The target is the Fe-S cluster assembly iron-binding protein IscA, from Microbacteriaceae.

Target sequence: MLTLTQNAVTVIRTLATRTDDPRTGGLRIRSEAERESHFAVDLATEPEIGDEVVEDRGARVFLDPVACPRMDKKELDALIDGGSVRFEVRDQERPALL

Starting antibody Fv, with heavy (HC) and light (LC) chains each numbered sequentially: VH: QVQLVQSGAEVKKPGASVKVSCKASGYIFIFHLIHWVRQAPGQGLEWIGYIFPFIGDTYYNQKFKNRVTMTRDTSTSTAYMELSRLRSEDTAVYYCARQGLYVGTPSSPFDIWGQGTTLTVSS VL: DIQMTQSPSSLSASVGDRVTITCKASQSLSKGSYNLLNWYQQKPGKAPKLLIYAASYLASGVPSRFSGSGSGTDFTLTISPVQAEDFATYYCQQTLELPFTFGAGTKLELK

Predicted structure:
């Protein structure tokens, strides 16, 4: 399951306030090709049919059917750089329990 | 259906100003940077600057920073570029372009372009 | 500023040929495991169209006869086989640092 950093939650919630329906808006992550390792990102007012919805602390992320399995056990982060926003994905850190 | 539609051709005299519009449709306007690029007749592409429509922040190529102003109207999903103190060397086609966003790569390609606005500066 | 040098400035080809176009940057375009170089196609009187991003990734809807390769400072766009609709001017672009800069273009003409 995709998790979100606090930065990602804050950024997605802030951007969603500028959609036509802030209560349903979120970040949509989709694949443009079946085997791509990177994904197009856009704001959406609602999920598309077949999207998986990840909701965390009021931020919504819509994952298309190709992106969804690729985001499993990943963490989405958001960075502010030069007046624009960037999104990054990294592997979730596993607890070191023995 | 994602598109950028620009205002029509302009003919100006040296010393005048021009304001070109770029109306976005089919996507959430505030989410993507809008870049401006020009192309003089028979020449290559030259980057002018960008605006981030969400907060209105801009960055201008140093070559133009004293003469260019980029703005936007979020209620009409329209970006604007104004170029002042025009000279004959400013004769070009002016394009707006959307910066694509991707997860998993830091790439910043211009994935959607407007049709271009021809500016002619002549005495 | 990063200077982008394309070669050749023009070339002629027939439908069915394999064509290569090169782009050289004045400094490395590497960021992590990615190279921040894009390729665009422009036909006369039209806006540029994105072909390749991050040196080697095809944009949506771009035919597989287009491919990009290279790393660091040296990059190549390959078209194989050339089709009638591919006669156009091709530009590389770096997006590693502002100001973003383009190569001067390579015009592909019908022989």
């Amino acid at each position: 399951m995709l998790t979100l950093t606090q930065n990602a939650v804050t950024v997605i919630r802030t951007l969603a306030t500028r959609t036509d329906d802030p209560r349903t808006g979120g970040l949509r992550i989709r694949s443009e090709a079946e085997r791509e390792s990177h994904f197009a990102v856009d704001l959406a007012t609602e999920p598309e049919i077949g999207d998986e919805v990840v909701e965390d602390r009021g931020a919504r992320v819509f994952l298309d059917p190709v992106a969804c399995p690729r985001m499993d056990k990943k963490e989405l982060d958001a960075l502010i750089d030069g007046g624009s926003v960037r999104f990054e994905v990294r592997d979730q850190e596993r607890p070191a329990l023995l | 259906q994602v598109q950028l539609v620009q205002s029509g051709a302009e003919v100006k005299k040296p010393g005048a100003s021009v304001k070109v519009s770029c109306k976005a449709s089919g996507y959430i306007f505030i989410f993507h940077l809008i870049h401006w690029v020009r192309q003089a007749p028979g020449q290559g592409l030259e980057w002018i600057g960008y605006i981030f429509p969400f907060i209105g922040d801009t960055y201008y190529n140093q070559k133009f920073k004293n003469r260019v102003t980029m703005t936007r109207d979020t209620s009409t999903s329209t970006a604007y570029m104004e170029l002042s103190r025009l000279r004959s060397e400013d004769t070009a086609v002016y394009y707006c372009a959307r910066q694509g966003l991707y997860v998993g790569t830091p790439s910043s390609p211009f994935d959607i372009w407007g049709q271009g606005t021809t500016l002619t500066v002549s005495s | 500023d990063i200077q982008m040098t394309q070669s050749p400035s023009s070339l002629s080809a027939s439908v069915g040929d394999r064509v290569t176009i090169t782009c050289k940057a004045s400094q490395s375009l590497s960021k992590g495991s990615y190279n921040l170089l894009n390729w665009y196609q422009q036909k006369p009187g039209k806006a540029p169209k994105l072909l390749i991003y991050a040196a080697s990734y095809l944009a949506s809807g771009v035919p597989s006869r287009f491919s990009g390769s290279g790393s660091g400072t040296d990059f190549t766009l390959t078209i194989s086989p050339v089709q009638a609709e591919d006669f156009a001017t091709y530009y590389c672009q770096q997006t590693l640092e502002l100001p973003f800069t383009f190569g001067a273009g390579t015009k592909l003409e019908l022989k």

Every structure and mutation effect here comes from computational prediction, and none is measured.

## Round 1: HC Y50G

HC Tyr50, in CDR-H2, hydrogen-bonds to the backbone of target Gly82. How does Y50G affect recognition of the target?

Result: Predicted recognition looks essentially the same. Gly50 makes no lasting contact, but HC Tyr59 picks up the bond to Gly82, which may cover the loss. The starting design remains the template, the best design so far and the base for the next mutation.

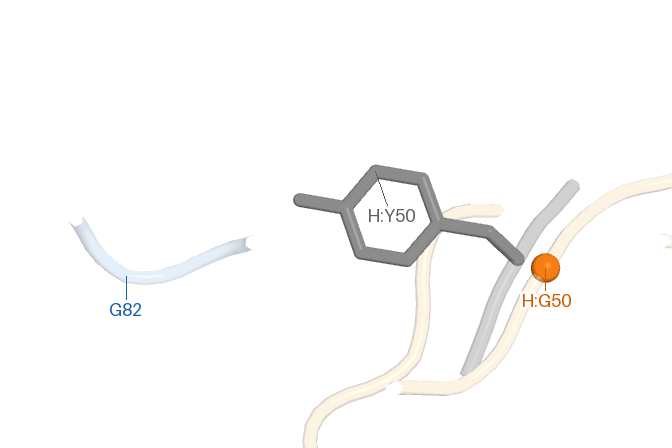
HC Y50G near target Gly82, with the old side chain in gray, the new residue in orange and the target in blue. In every panel, a dashed line is a polar contact in that particular model; only those that persist from model to model count as bonds in the text.

## Round 2: HC G100Q

HC Gly100, in CDR-H3, has no stable contact with the target. Is G100Q likely to strengthen, weaken or preserve binding?

Result: It strengthens binding greatly, by this estimate. Gln100 hydrogen-bonds to the backbone of target Val41 and HC Ile30 meets target Leu43, although HC Arg98 loses its salt bridge to target Asp42. Replacing a flexible glycine may also steady the loop. G100Q joins the template.

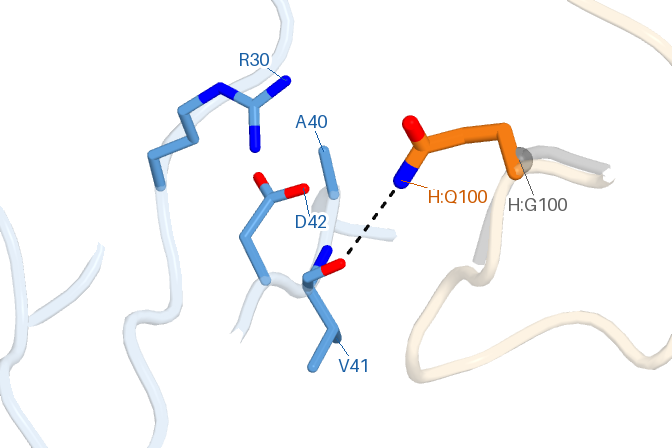
HC G100Q with target Arg30, Ala40, Val41 and Asp42.

## Round 3: HC F54L

HC Phe54, in CDR-H2, rests against Thr14, Leu15 and Arg18 on a target helix. Is F54L an improvement or a regression?

Result: A predicted regression, so the template stays. Leu54 keeps Leu15 and Arg18 but misses Thr14, and HC Ile30 parts from target Leu43. A broad aromatic ring probably covers this helix better than leucine can.

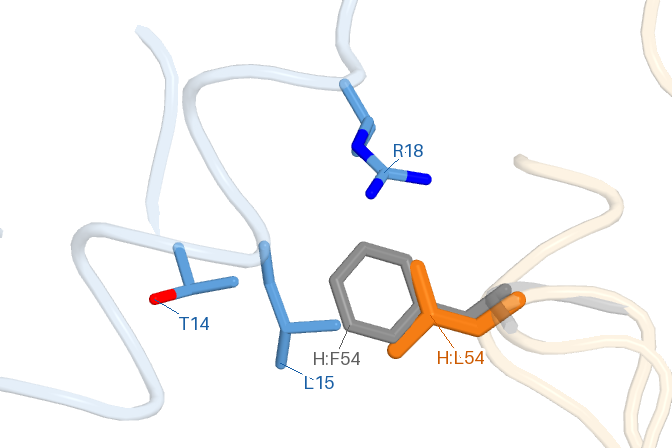
HC F54L beside target Thr14, Leu15 and Arg18.

## Round 4: HC V103Y

HC Val103, in CDR-H3, pairs its backbone with that of target Phe39 and nestles against target Val41 and Val89. True or false: V103Y costs the antibody some binding.

Result: True, predicted binding falls sharply, and the template keeps valine. The variant has no reliably modelled pose. Tyrosine is plausibly too large to fit among these target strands while preserving the backbone pairing.

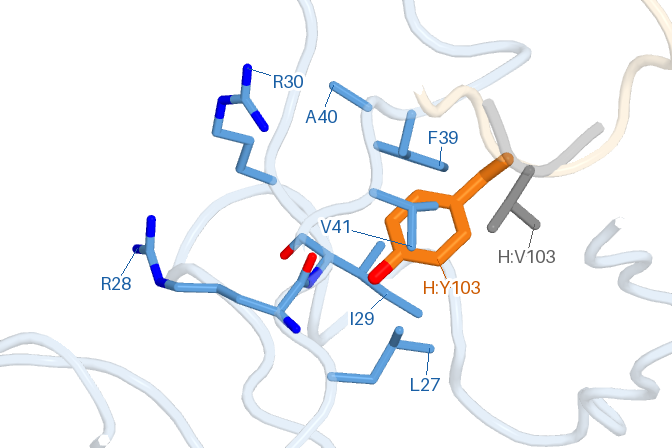
HC V103Y overlaid on the template's pose, with target Ile29, Phe39, Val41 and their neighbours.

## Round 5: HC L33W, I55V and Y102Q

HC Leu33 in CDR-H1 contacts target Ser84, HC Ile55 in CDR-H2 grazes target Gly83, and HC Tyr102 in CDR-H3 lies over target Glu32, Phe39 and Ala40. True or false: with L33W, I55V and Y102Q, the antibody no longer binds as well as the template.

Result: True, it is predicted to bind far less well, and all three are dropped. No dependable pose emerges, so contacts cannot tell us which mutation is responsible.

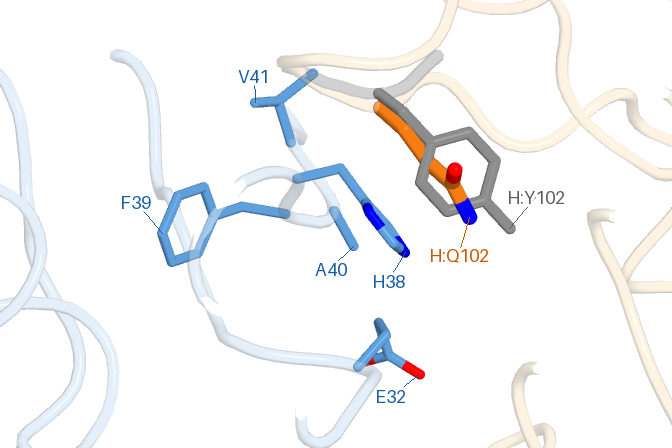
HC Y102Q with target Glu32, His38, Phe39, Ala40 and Val41.

## Round 6: HC D57N

HC Asp57, in CDR-H2, only brushes Gly83 in a target loop. What does D57N do to recognition?

Result: Predicted recognition improves greatly. Asn57 settles against Gly83, and HC Val103 adds contacts with target Phe39, Phe87 and Glu88, while HC Gln100 loses its bond to target Val41. A neutral amide is probably easier to bury beside the loop's backbone carbonyls than a negative charge. D57N is carried forward.

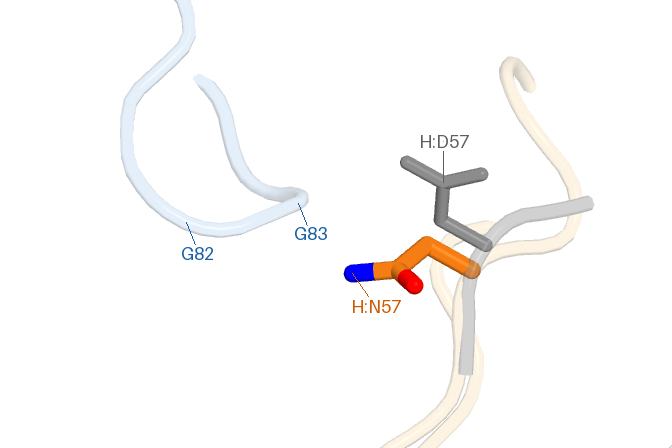
HC D57N beside target Gly82 and Gly83.

## Round 7: HC G104D

HC Gly104, in CDR-H3, skims target Ser37 and His38. Would G104D strengthen, weaken or preserve binding?

Result: It preserves binding, by this estimate. Asp104 hydrogen-bonds with the backbones of target Phe87 and Val89. Meanwhile, target His38 trades HC Tyr102 and LC Tyr53 for LC Tyr34, and HC Val103 loses Phe87. The gains and losses seem to cancel, and the template is unchanged.

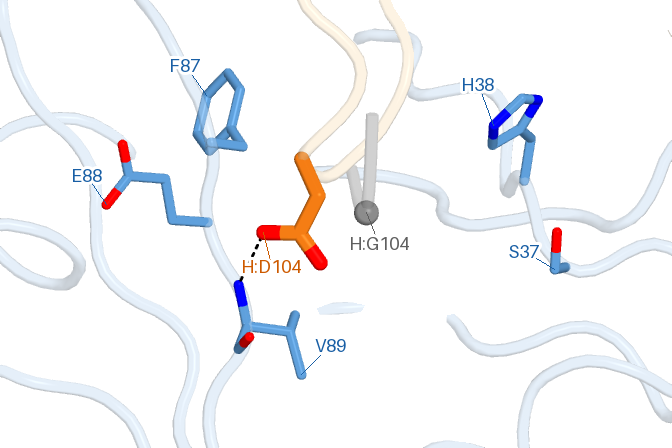
HC G104D among target Ser37, His38, Phe87, Glu88 and Val89.

## Round 8: HC F31W, F52L and T105A

HC Phe31, in CDR-H1, sits against target Leu15, Leu27, Val41, Asp42, Leu43 and Phe87. HC Phe52 in CDR-H2 covers target Gly83, Ser84 and Val85, and HC Thr105 in CDR-H3 touches target His38. Do F31W, F52L and T105A make an improvement or a regression?

Result: A large predicted regression, and none is kept. Trp31 retains the old contacts and adds a hydrogen bond to Val41's backbone, and Ala105 still touches His38. Leu52, however, hardly reaches the target, and HC Leu33 loses Ser84. A looser hold on that loop is a plausible cause, though no mutation is tested alone.

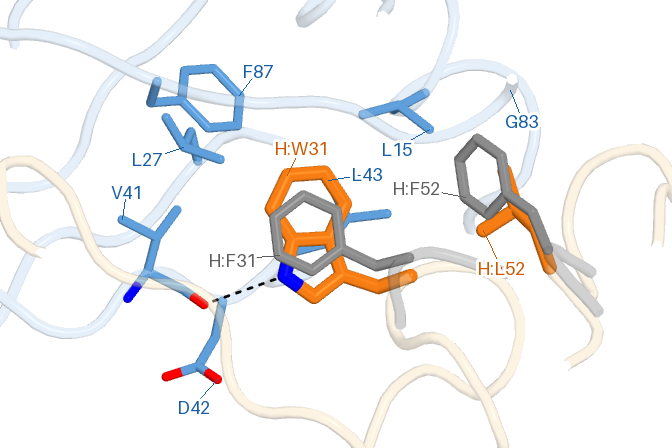
HC F31W and F52L with target residues including Leu15, Val41, Leu43, Gly83 and Phe87.

## Round 9: HC I55N

In the current template, HC Ile55 makes only glancing contact with target Ile80. True or false: I55N gives up some binding.

Result: False; predicted binding is retained. Asn55 and HC Asn57 hydrogen-bond to the backbone of target Gly82, while HC Tyr50 lets go of it. This looks like an exchange of partners with little net benefit. The template keeps Ile55.

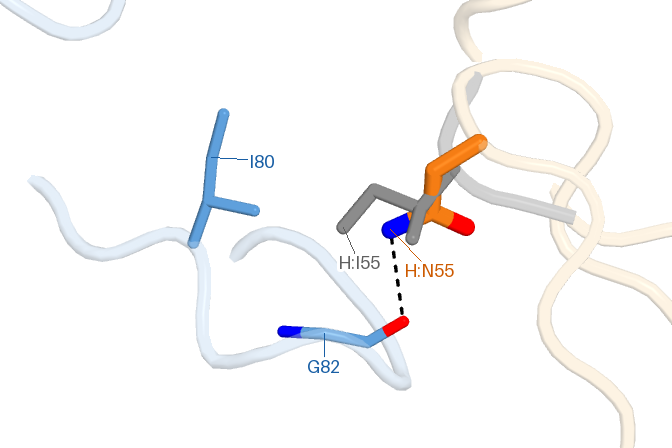
HC I55N near target Ile80 and Gly82.

## Round 10: HC F54V, L101I and G104Q

HC Phe54 covers target Thr14, Leu15 and Arg18. In CDR-H3, HC Leu101 pairs backbones with target Val41, and HC Gly104 lightly touches target Ser37 and His38. True or false: with F54V, L101I and G104Q, binding falls short of the template's.

Result: True, predicted binding is much weaker, so the template stands. Ile101 keeps the pairing, and Gln104 makes bonds like those of Asp104 in round 7. Val54 holds Arg18 but loses Thr14 and Leu15. Given round 3, the missing ring is a likely contributor, though the effects are not separated.

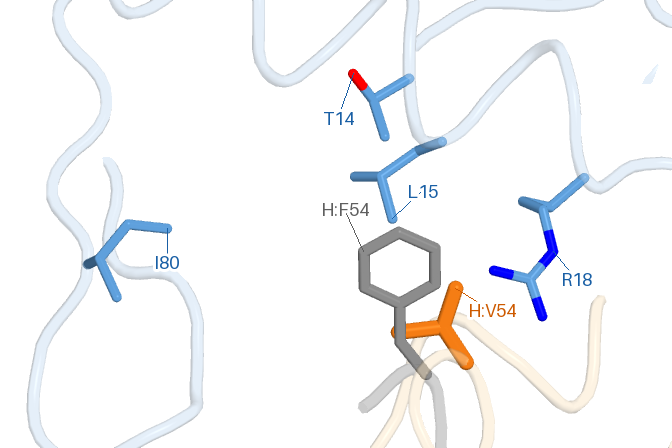
HC F54V with target Thr14, Leu15, Arg18 and Ile80.

## Round 11: HC F31I, I55N and L101I

HC Phe31 occupies the mostly hydrophobic patch around target Leu15, Val41 and Phe87, HC Ile55 grazes target Ile80, and HC Leu101 pairs with Val41's backbone. How do F31I, I55N and L101I together affect recognition?

Result: Predicted recognition improves, and all three enter the template. Ile31 contacts target Leu15, Asp42, Leu43 and Val85, while Ile101 now presses against Val41 and Phe87. Asn55 bonds to the backbone of target Gly82, and HC Phe54 reaches Ile80. A smaller residue at HC 31 may let the loops share the patch more comfortably, but this round credits only the combination.

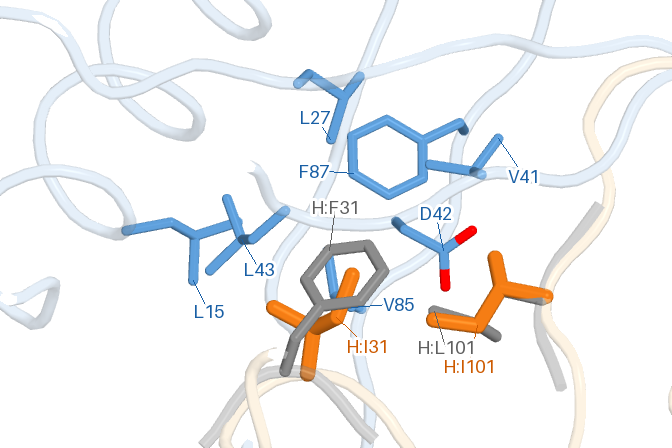
HC F31I and L101I with target Leu15, Leu27, Val41, Asp42, Leu43, Val85 and Phe87.

## Round 12: HC I101L

HC Ile101 pairs backbones with target Val41 and leans on both it and target Phe87. Does reverting with I101L strengthen, weaken or preserve binding?

Result: It preserves binding, by this estimate, and Ile101 stays. Leucine makes the same contacts, although the template's salt bridge between HC Arg98 and target Asp42 disappears. Since I55N alone is also neutral, this points indirectly to F31I as important in round 11.

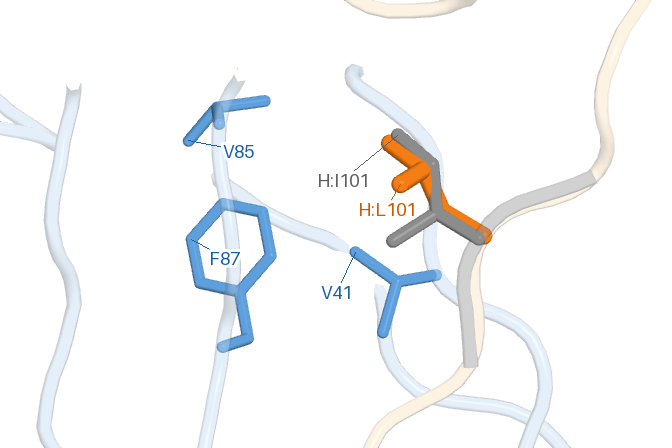
HC I101L beside target Val41, Val85 and Phe87.

## Round 13: HC H32Y, HC Q100L and LC Y57A

HC His32, in CDR-H1, hydrogen-bonds to target Asp42. HC Gln100 lies loosely by target Arg30, Glu32 and Ala40 to Asp42, and LC Tyr57, in CDR-L2, rests on target His38. Is the variant with H32Y, Q100L and Y57A an improvement or a regression?

Result: A large predicted regression, and it is set aside. Tyr32 bonds to Asp42 and Val41, and Leu100 touches Ala40, but Ala57 scarcely reaches His38. HC Arg98 loses its salt bridge, and HC Leu33 leaves target Ser84. Uncovering His38, crowding Asp42 or placing leucine near charged residues could each contribute.

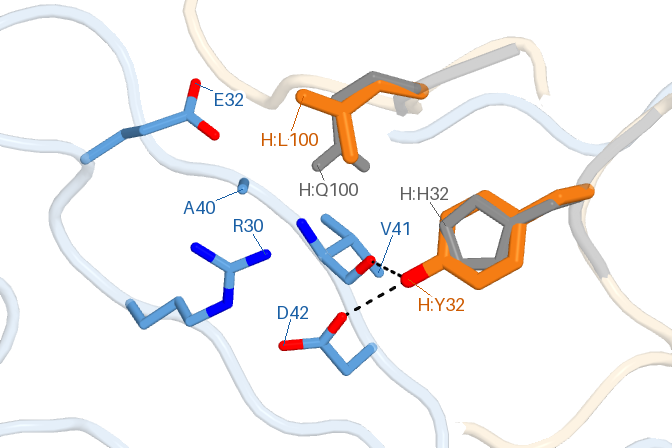
HC H32Y and Q100L with target Arg30, Glu32, Ala40, Val41 and Asp42.

## Round 14: LC L58H

LC Leu58, in CDR-L2, makes no persistent contact with the target. True or false: L58H costs some binding.

Result: False; predicted binding is retained. His58 forms a backbone hydrogen bond with target Arg35, and LC Tyr53 bonds to the same arginine. Such bonds at the rim may be worth little because water competes for them. The template keeps Leu58.

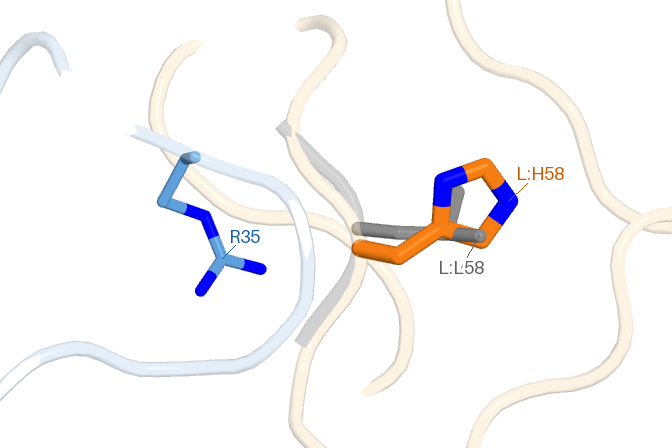
LC L58H near target Arg35.

## Round 15: HC V103K

HC Val103 pairs backbones with target Phe39 and is surrounded by that residue and target Val41, Phe87, Glu88 and Val89. True or false: with V103K, the antibody no longer matches the template's binding.

Result: True, it is predicted to bind far less well, so valine stays. There is no trustworthy pose to inspect, but a long, charged lysine is probably costly to bury in this largely hydrophobic site.

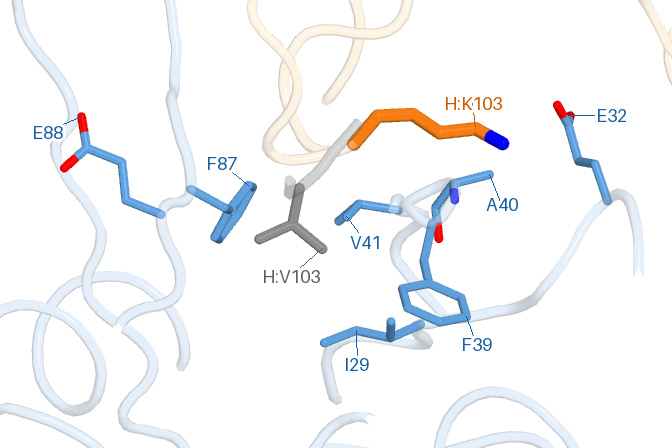
HC V103K overlaid on the template's pose, with target residues including Phe39, Val41, Phe87 and Glu88.

## Round 16: HC I31L, N57Q and V103H

HC Ile31 contacts target Leu15, Asp42, Leu43 and Val85, HC Asn57 bonds to the backbone of target Gly82, and HC Val103 sits between the target strands bearing Phe39 and Phe87. What happens to recognition with I31L, N57Q and V103H?

Result: Predicted recognition suffers badly, and the template is unchanged. The variant finds no convincing pose. Rounds 4 and 15 make V103H the leading suspect, although the other mutations may contribute.

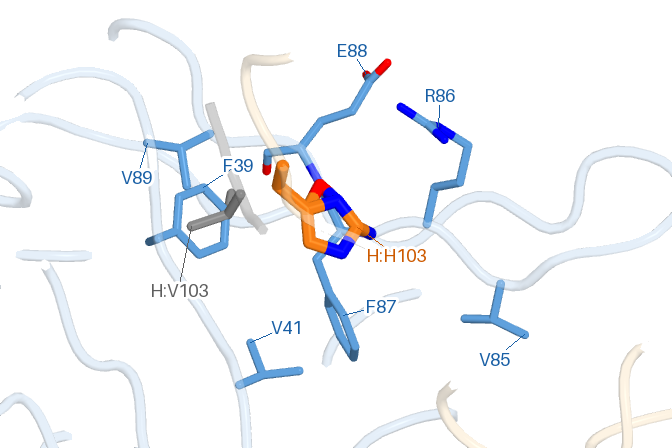
HC V103H with target Phe39, Val41 and Val85 to Val89.

## Round 17: HC Y102L

HC Tyr102 hydrogen-bonds to target Glu32 and spreads over target His38, Phe39 and Ala40. Is Y102L expected to strengthen, weaken or preserve binding?

Result: It preserves binding, by this estimate. Leu102 touches only Ala40, but HC Gln100 takes over the hydrogen bond to Glu32, which may help explain why the ring is dispensable. The template keeps Tyr102.

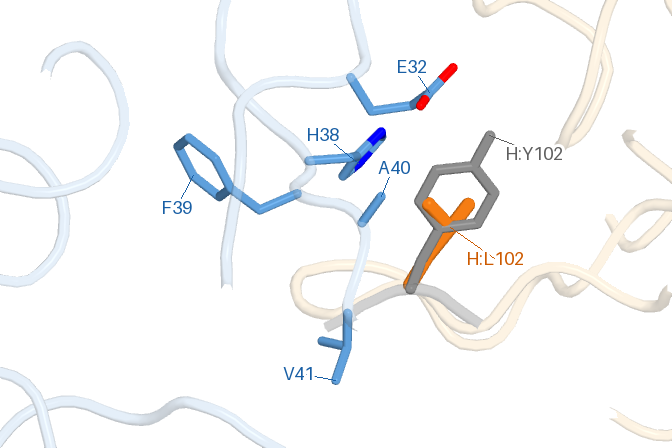
HC Y102L with target Glu32, His38, Phe39, Ala40 and Val41.

## What IscA wants from a binder

The best design is the template from round 11, carrying HC F31I, I55N, D57N, G100Q and L101I. Its interface is confidently modelled, and it is predicted to bind far better than the starting design.

Final sequence: VH: QVQLVQSGAEVKKPGASVKVSCKASGYIFIIHLIHWVRQAPGQGLEWIGYIFPFNGNTYYNQKFKNRVTMTRDTSTSTAYMELSRLRSEDTAVYYCARQQIYVGTPSSPFDIWGQGTTLTVSS VL: DIQMTQSPSSLSASVGDRVTITCKASQSLSKGSYNLLNWYQQKPGKAPKLLIYAASYLASGVPSRFSGSGSGTDFTLTISPVQAEDFATYYCQQTLELPFTFGAGTKLELK

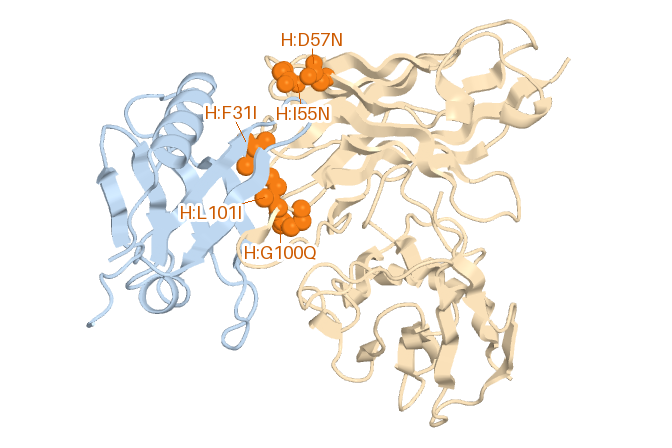
The final complex, with the target in pale blue, the binder in pale orange and side chains that differ from the start as orange spheres.

The predictions favor a CDR-H3 that runs along the target strand, with HC 101 and 103 pairing backbones with target Val41 and Phe39. HC 103 does best with compact, hydrophobic valine, while HC 101 accepts isoleucine or leucine and HC 102 tyrosine or leucine. At HC 100, glutamine is much preferred to glycine.

On the neighbouring surface, they favor phenylalanine at HC 54 against the target helix, and neutral asparagine over aspartate at HC 57 beside target Gly82 and Gly83. Less direct evidence supports isoleucine at HC 31 and phenylalanine at HC 52. The best design also holds target Asp42 with HC His32 and Arg98, and target His38 with LC Tyr53 and Tyr57.

They argue against bulk or positive charge at HC 103 and against smaller aliphatic residues at HC 54. Extra hydrogen bonds bring little predicted benefit when they lie at the rim or merely displace existing contacts.